User: The site on this target poses a mixed problem. Greasy strands lie beside a helix that carries histidines, and the loops around them bring acidic side chains and exposed backbone. A binder has to cover the grease without stranding the polar groups. The target is inositol 2-dehydrogenase/D-chiro-inositol 3-dehydrogenase from Novipirellula artificiosorum, or perhaps one domain of it, and the binder is a 68-residue miniprotein.
Target sequence: MGDQANAPANDKITLATIGNGKMMGGSHLPHFVNMPEIQVVAVCDVDTNRRDEAKRIVDQAYGNGDCETYVDYHDILARDDIDAVAIGTPGHWHV
Starting binder sequence: QEWIEVTVEFGADENGNPVVTLRDKNGNIIKREILPEPFKGGKIVLLVPPRPEYILTLFEILKDYFQQ

Modelled complex:
């Protein structure tokens, strides 16, 4: 399959997640990857199991292996190609 | 890249109408819309660039997600 940008990913809102617990991992992330307006490009979690499962959900939905994983959310915030970050750890998140 | 924090929250207004509300970091309402039916409570915290067109577009996308 050709690996030039098929439809440019920049026609969608690029999204990353930080924190992939029950609501994010069980509801929001599976929904996000099915929305034609959104491209999930990265997932971040300190927990290896949640991080690996989040990557699996994204890659399986898109049929590839392109989703990047991160432990440190600052690495997500440093990317300049991410349009939005959804945060799944309410209550203790402070900027 | 600069990031600002916003929240999209589902709830009810003072008259009991189901609403979705976009708030800034300080809790000020940026936008609120009445929904055709109530959702169970929920909140999504987002970091977005300080670009109003992206924020409003994302708000509309998430509003649709919660209306399934």
């Amino acid at each position: 399959m050709g690996d030039q940008a098929n439809a440019p990913a920049n026609d969608k809102i690029t999204l990353a997640t930080i924190g992939n617990g029950k609501m994010m991992g069980g509801s929001h992330l599976p929904h996000f990857v099915n929305m034609p307006e959104i491209q999930v490009v990265a997932v971040c979690d300190v927990d290896t199991n949640r991080r690996d499962e989040a990557k699996r959900i994204v890659d399986q939905a898109y049929g590839n292996g392109d989703c990047e994983t991160y432990v440190d959310y600052h690495d997500i915030l440093a990317r300049d190609d991410i349009d939005a970050v959804a945060i799944g750890t309410p209550g203790h998140w402070h900027v | 890249q600069e990031w600002i924090e916003v929240t999209v929250e589902f709830g009810a207004d003072e008259n009991g109408n189901p609403v979705v509300t976009l708030r800034d970091k300080n809790g000020n309402i940026i936008k609120r819309e009445i929904l055709p039916e109530p959702f169970k409570g929920g909140k999504i915290v987002l970091l977005v660039p300080p670009r109003p067109e992206y924020i409003l577009t994302l708000f509309e996308i998430l509003k649709d997600y919660f209306q399934q």
How does the starting binder meet this site, and how far can we trust the picture?

Expert: Structures and outcomes alike are computed by a model, not measured, so every verdict here is a prediction. In the modelled complex, the binder's strand, I44 to V48, runs along the target's strand residues A84 to I87. V45 and L47 pair with it through backbone H-bonds. The binder's helix, including Y54, T57, L58, I61 and L62, covers the target's I13, F32, M35, E37, I38 and D83. Its tail, from Y65 onward, reaches the target's S27, H28 and H31. W3 adds a large ring over L77, I82, A84 and V85.

User: Start with a double swap, L46->E in the strand and F66->Y in the tail. What happens to affinity for the target when both are introduced?

Expert: Predicted affinity falls sharply, and the parent sequence stays as it is. L46 packs on the target's A86 and F66 on its H28; with both swaps, the model no longer settles on a reliable placement. A likely reason is the negative charge of E46 facing a greasy strand, but the two swaps come together, so neither can be blamed alone.

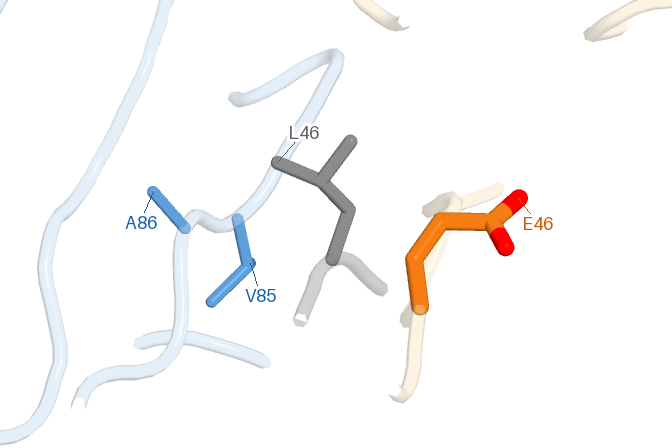
Close-up of L46->E with the target's V85 and A86; the old side chain is gray, the new one orange and the target's residues blue. These views use one predicted model apiece and draw its polar contacts as dashes; the text counts only contacts that most of the models share.

User: Next, Y65->S in the tail. If it were adopted, would it be worth keeping for binding purposes?

Expert: Not especially; predicted binding barely changes, and Y65 stays. Y65 H-bonds to the target's S27 and H28 and packs on H28, H31 and M35. The small S65 keeps only the M35 contact. Neighbours may make up the difference: L62 now reaches M35, and F66 reaches H31 and M35.

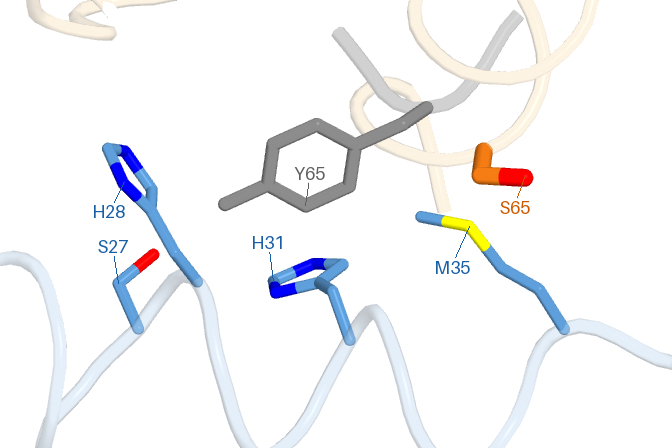
Close-up of Y65->S with the target's S27, H28, H31 and M35.

User: Claim: the L46->V variant and the parent sequence bind the target about equally. True or false?

Expert: True, about equally, by prediction; the parent sequence keeps L46. The shorter V46 trades packing on the target's A86 for packing on its V85. Both side chains are greasy, which probably explains why this strand position tolerates the change.

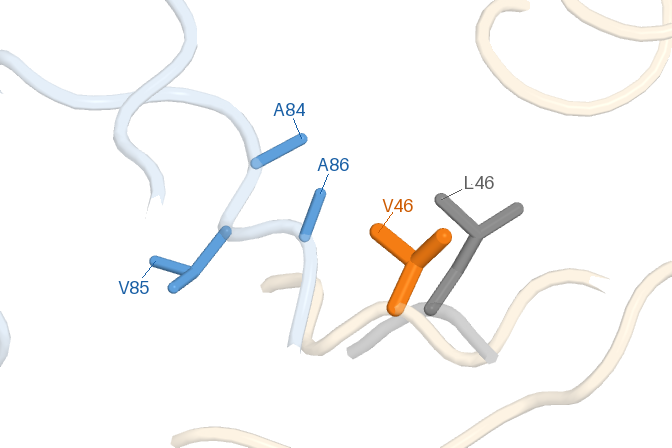
Close-up of L46->V with the target's A84, V85 and A86.

User: One residue along the strand, is the L47->D variant predicted to bind the target more strongly?

Expert: No, it is predicted to bind far more weakly, and L47 remains. L47 packs on the target's L77, V85 and I87, and its backbone H-bonds with that of V85. With D47 the model finds no dependable placement. A charged side chain is a poor match for such a greasy pocket, which is the likely cause.

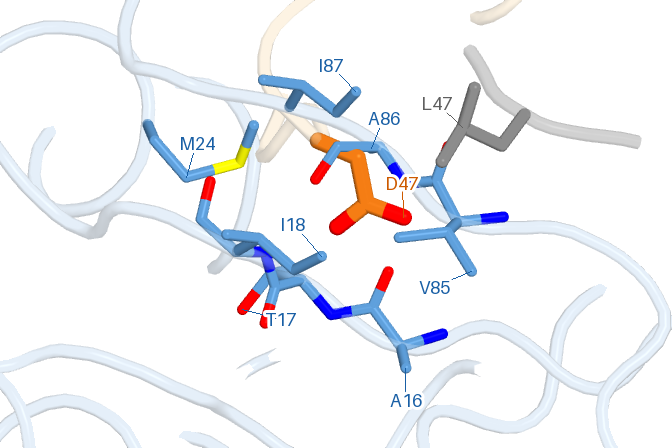
Close-up of L47->D, laid onto the earlier design's pose, with target residues including V85, A86 and I87.

User: Turning to the helix, what happens to affinity when L62->T is introduced into the binder?

Expert: Predicted affinity falls, so L62 stays. L62 packs on the target's F32, while T62 has no lasting contact with the target. The smaller, more polar side chain probably gives up greasy cover. Y65 gains an H-bond to H31 but loses its packing on H28, and Q1 loses its H-bond to the backbone of I82.

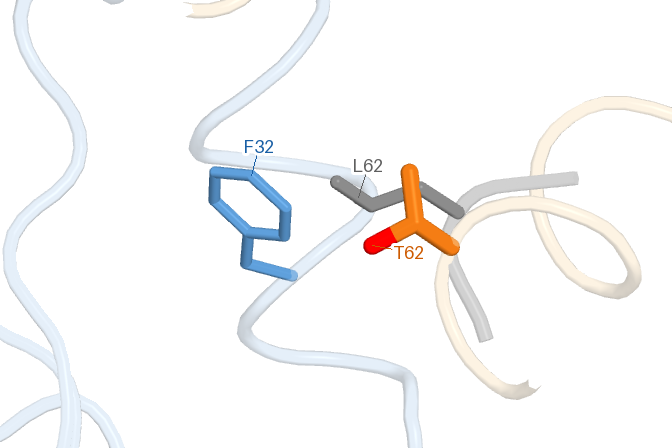
Close-up of L62->T with the target's F32.

User: If V48->P, at the end of the strand, were adopted, would it be worth keeping?

Expert: No, predicted binding declines steeply, and V48 is kept. V48 packs on the target's A84; with P48 the model cannot place the binder with confidence. Proline is rigid and lacks a backbone N-H, so it may disturb the strand here.

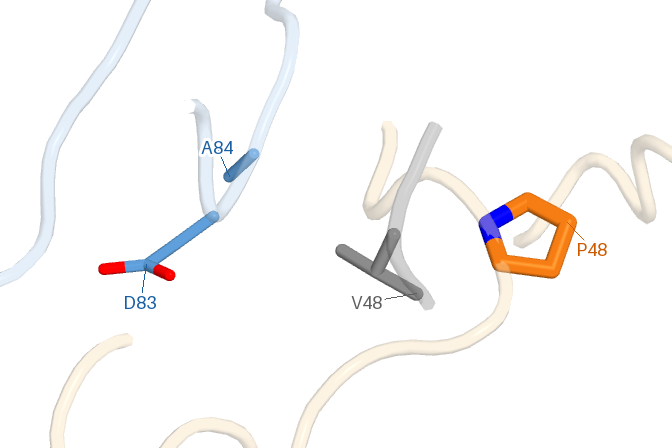
Close-up of V48->P, laid onto the earlier design's pose, with the target's D83 and A84.

User: Claim: the K25->I variant, changed in a loop, and the parent sequence bind the target about equally. True or false?

Expert: True, about equally, by prediction, and K25 stays. Neither K25 nor I25 makes a steady contact with the target. Some packing disappears elsewhere, from P49 on D83, I61 on M35 and Y65 on H28, yet the predicted outcome hardly moves. The contacts don't explain why those losses cost so little.

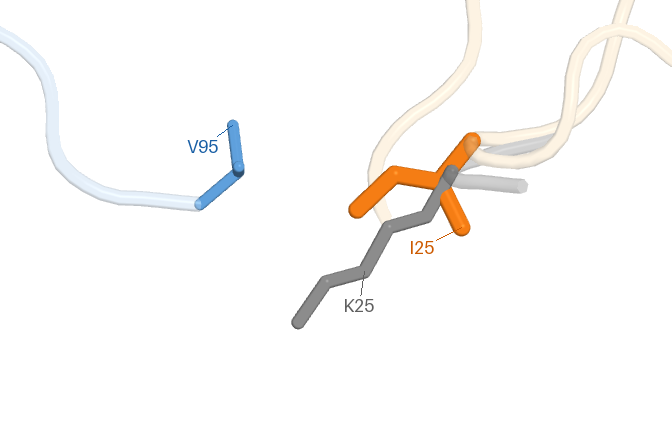
Close-up of K25->I with the target's V95.

User: Now a pair: P49->R, in the loop after the strand, and T57->R, in the helix. Is this variant predicted to bind the target more strongly?

Expert: Yes, it is predicted to bind more strongly, and both swaps join the parent sequence. P49 only packs on the target's D83. R49 keeps that packing, and its side chain H-bonds to the backbone of R79 and I82, while its own backbone H-bonds with that of D83. T57 packs on I13; R57 does too, and adds an H-bond to the backbone of D11. Positive charge probably suits this acidic edge, though the trial can't divide the credit between the two arginines.

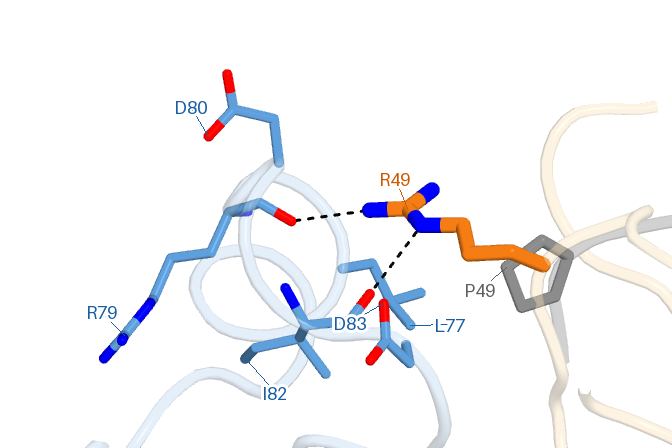
Close-up of P49->R with the target's L77, R79, D80, I82 and D83.

User: With R57 now in place, what happens to affinity when R57->Y is introduced?

Expert: Predicted affinity holds steady, and R57 remains. R57 H-bonds to the backbone of the target's D11 and packs on I13. Y57 gives up the H-bond but packs on A7, I13 and E37. The wider contact of the aromatic ring may offset the lost polar one.

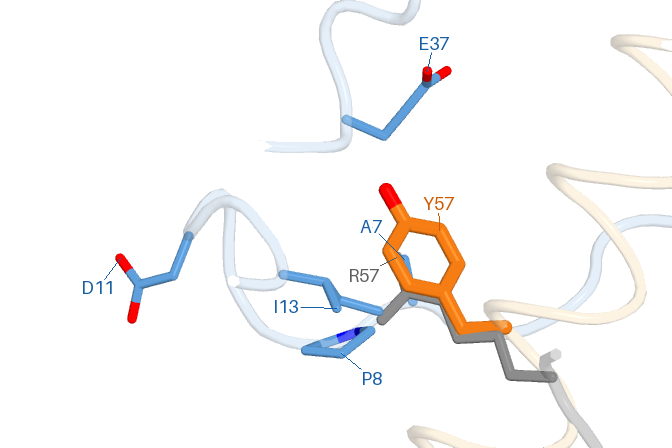
Close-up of R57->Y with the target's A7, P8, D11, I13 and E37.

User: Back in the tail, if F66->P were adopted, would it be worth keeping for binding purposes?

Expert: Yes, predicted binding improves with it, and P66 enters the parent sequence. F66 has by now only a marginal contact with the target's H28, and P66 has no steady contact at all. The gains lie next door: L62 packs on M35, and Y65 packs on H28 and H-bonds to its backbone. Rigid proline may help hold the tail in a useful shape, but the contacts alone don't prove it.

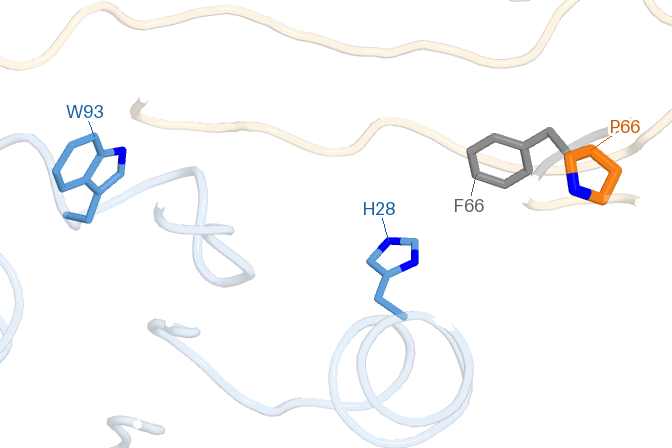
Close-up of F66->P with the target's H28 and W93.

User: Claim: the L58->R variant, changed in the helix, and the parent sequence bind the target about equally. True or false?

Expert: False; the variant is predicted to bind far worse, and L58 stays. L58 packs on the target's I13. With R58 the model loses any trustworthy placement. A charged side chain probably can't replace a greasy one at this point.

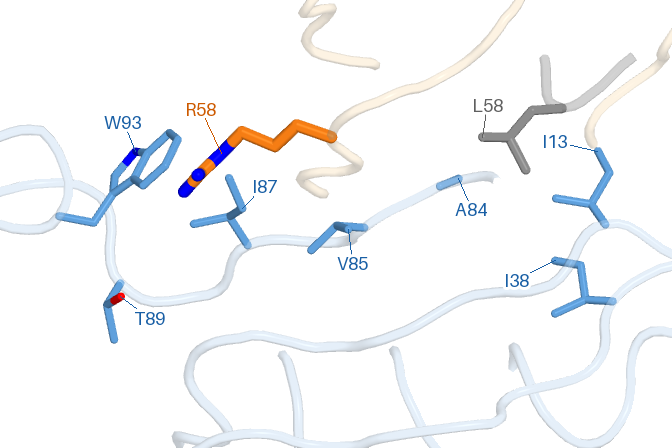
Close-up of L58->R, laid onto the earlier design's pose, with target residues including I13, I38, V85 and I87.

User: Another pair: R49->N in the loop and Q68->W at the very end of the chain. Is this variant predicted to bind more strongly?

Expert: No, it is predicted to bind more weakly, and the parent sequence keeps R49 and Q68. N49 retains the backbone pairing and packing with the target's D83 but loses the side-chain H-bonds to the backbone of R79 and I82. W68 moves from Q68's contacts, H31 and M35, to N34, M35 and P36. The shorter, uncharged N49 may be part of the cause, but the trial doesn't separate the swaps.

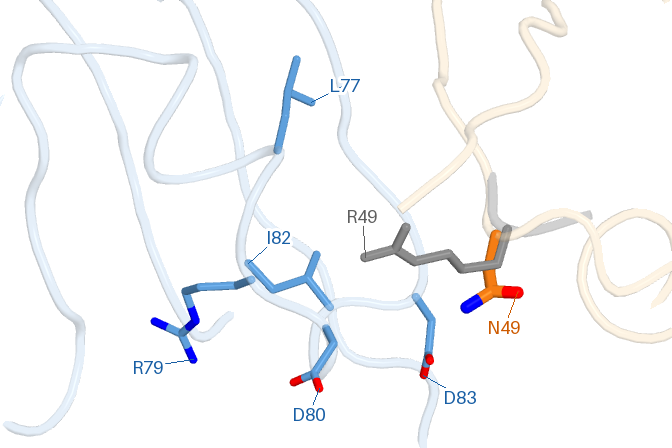
Close-up of R49->N with the target's L77, R79, D80, I82 and D83.

User: What happens to affinity when Y65->H is introduced into the tail?

Expert: Predicted affinity rises, and H65 joins the parent sequence. Y65 H-bonds to the target's S27 and H28 and packs on H28, H31 and M35. H65 keeps the M35 packing, H-bonds to E37, and makes a backbone H-bond to H31. Q67 takes up an H-bond to S27 and packs on H31, while Q68 lets go of H31 and M35. Histidine can carry positive charge, which may suit the acidic E37.

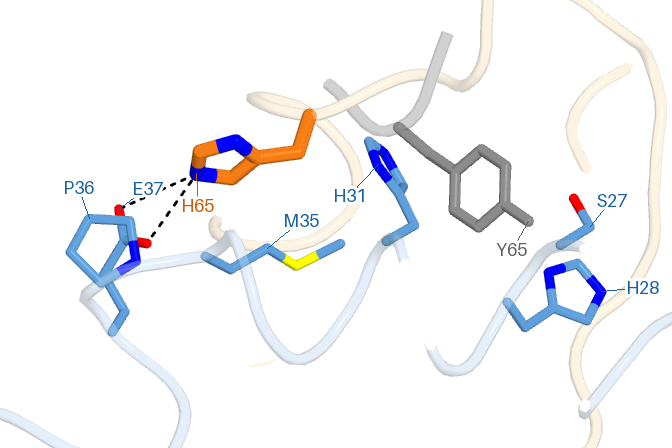
Close-up of Y65->H with the target's S27, H28, H31, M35, P36 and E37.

User: Returning to the strand, if L46->M were adopted, would it be worth keeping?

Expert: Not especially; predicted binding barely changes, and L46 stays. L46 packs on the target's A86, and M46 packs on both V85 and A86. The swap exchanges one greasy side chain for another, which probably accounts for the level result.

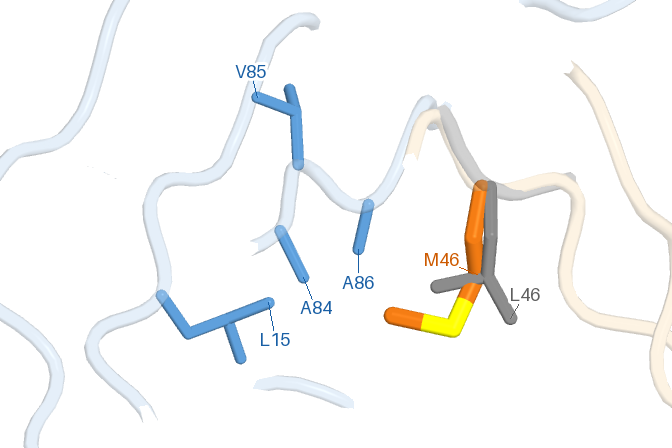
Close-up of L46->M with the target's L15, A84, V85 and A86.

User: Claim: the I61->Y variant, changed in the helix, and the parent sequence bind the target about equally. True or false?

Expert: False; the variant is predicted to bind worse, so I61 is retained. I61 packs on the target's I13, E37 and I38. Y61 still touches I13 and E37 but loses I38. The larger, more polar ring probably fits less well here, and a new H-bond from Q67 to H28 doesn't make up for it.

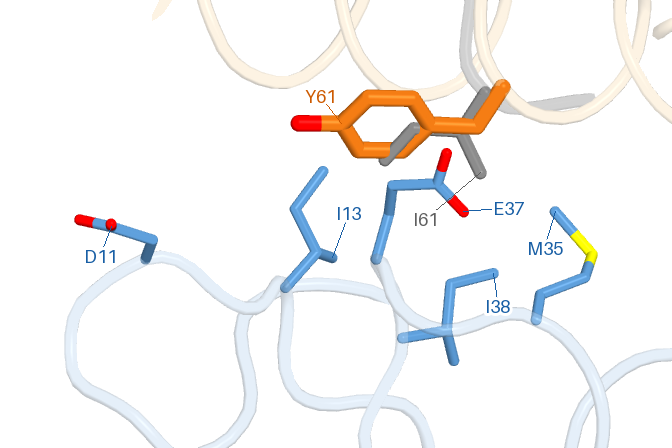
Close-up of I61->Y with the target's D11, I13, M35, E37 and I38.

User: Is the V45->P variant, in the strand, predicted to bind the target more strongly?

Expert: No, it appears comparable by prediction, and V45 stays. V45 packs on the target's I87 and pairs with it through a backbone H-bond; P45 is modelled doing both. Those retained contacts probably explain the steady result.

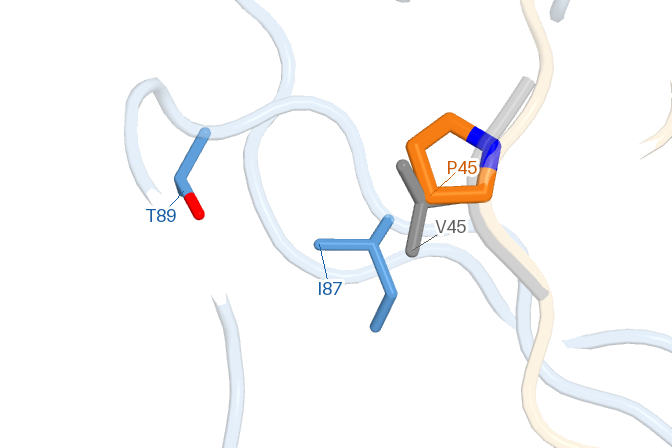
Close-up of V45->P with the target's I87 and T89.

User: What happens to affinity when Y54->F is introduced near the start of the helix?

Expert: Predicted affinity holds steady, and Y54 remains. Y54 packs on the target's D83; F54 packs on D83 and I13. The ring is kept and only the hydroxyl goes, so that hydroxyl probably matters little.

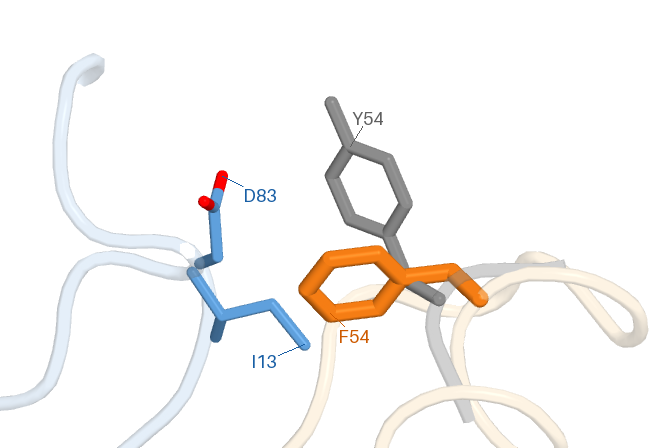
Close-up of Y54->F with the target's I13 and D83.

User: If L46->Q were adopted, would it be worth keeping for binding purposes?

Expert: No, predicted binding declines severely, and L46 stays. L46 packs on the target's A86, whereas Q46 H-bonds to H28 and the whole pose shifts. L47 now pairs with I87 and R49 with V85, while V45 loses its pairing with I87 and I44 loses H28 and F32. A polar side chain is probably a poor substitute for grease at this position, even with an H-bond of its own.

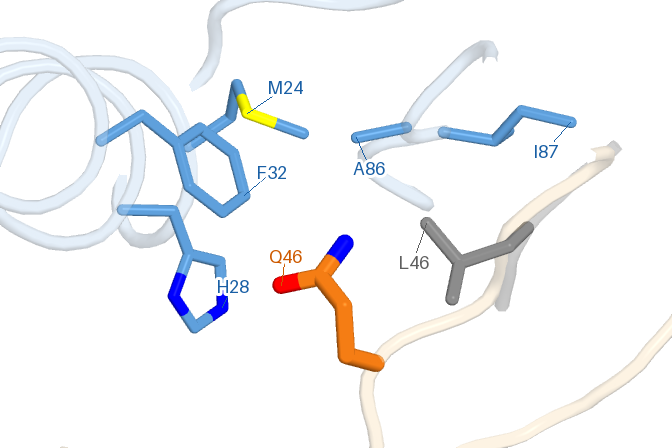
Close-up of L46->Q, with the old binder laid onto the new pose, and the target's M24, H28, F32, A86 and I87.

User: Claim: the R49->K variant and the parent sequence bind the target about equally. True or false?

Expert: True, about equally, by prediction, and R49 stays. R49 H-bonds through its side chain to the backbone of the target's R79 and I82; K49 does so to the backbone of D80. Both pack on D83 and pair with its backbone. The shared positive charge is a plausible reason they match.

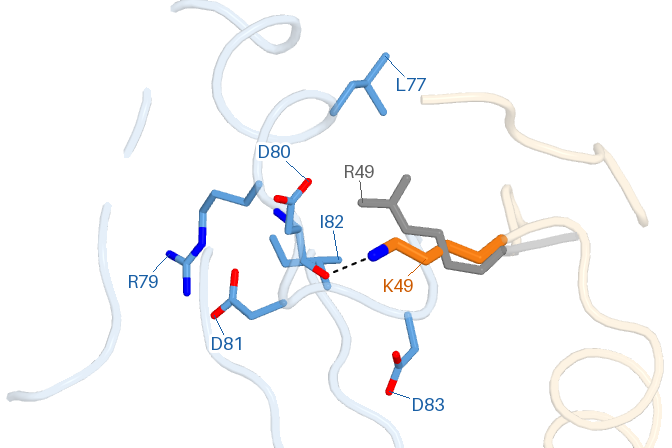
Close-up of R49->K with the target's L77, R79, D80, D81, I82 and D83.

User: Which sequence stands as the overall best, and how does it compare with the start?

Expert: It is the parent sequence as it now stands, carrying P49->R, T57->R, Y65->H and F66->P. It is predicted to bind far better than the starting binder.
Best binder sequence: QEWIEVTVEFGADENGNPVVTLRDKNGNIIKREILPEPFKGGKIVLLVRPRPEYILRLFEILKDHPQQ

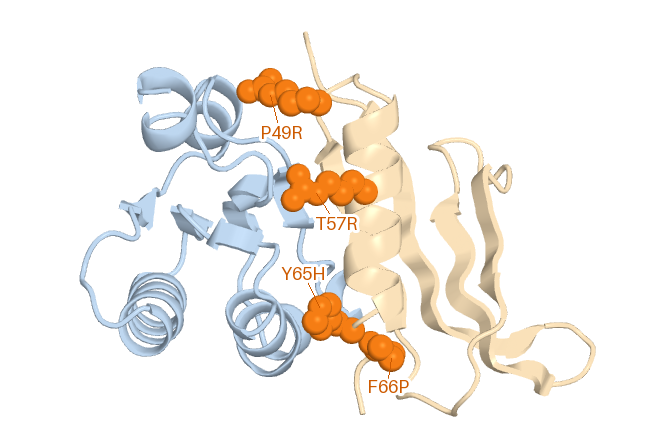
The whole final complex, target pale blue and binder pale orange, with the side chains that differ from the start shown as orange spheres.

User: So what does this target want from a binder?

Expert: The predictions favor a greasy strand and helix face, with polar groups at the edges. In the strand, position 46 wants a greasy side chain: L, V and M look equivalent, while Q is far worse. L47 should not become D, nor V48 P, although P is tolerated at 45.

In the helix, keep L58 away from charge, and prefer I61 to Y and L62 to T. Position 54 needs only its aromatic ring, as Y or F. Position 57 accepts R or Y equally well.

At position 49, R and K look interchangeable beside the target's acidic loop. Whether R49 or R57 brings the earlier gain is unresolved, as is the share of N49 in the loss seen alongside W68.

In the tail, H65 is favored over Y, with E37 and H31 as partners, and P66 over F, though P66 itself touches nothing steadily. W3 goes untested, but its broad packing in the final model is a reason to leave it alone. Above all, avoid placing charged or polar side chains against the target's greasy strand, and use positive charge where its acidic residues and open backbone lie.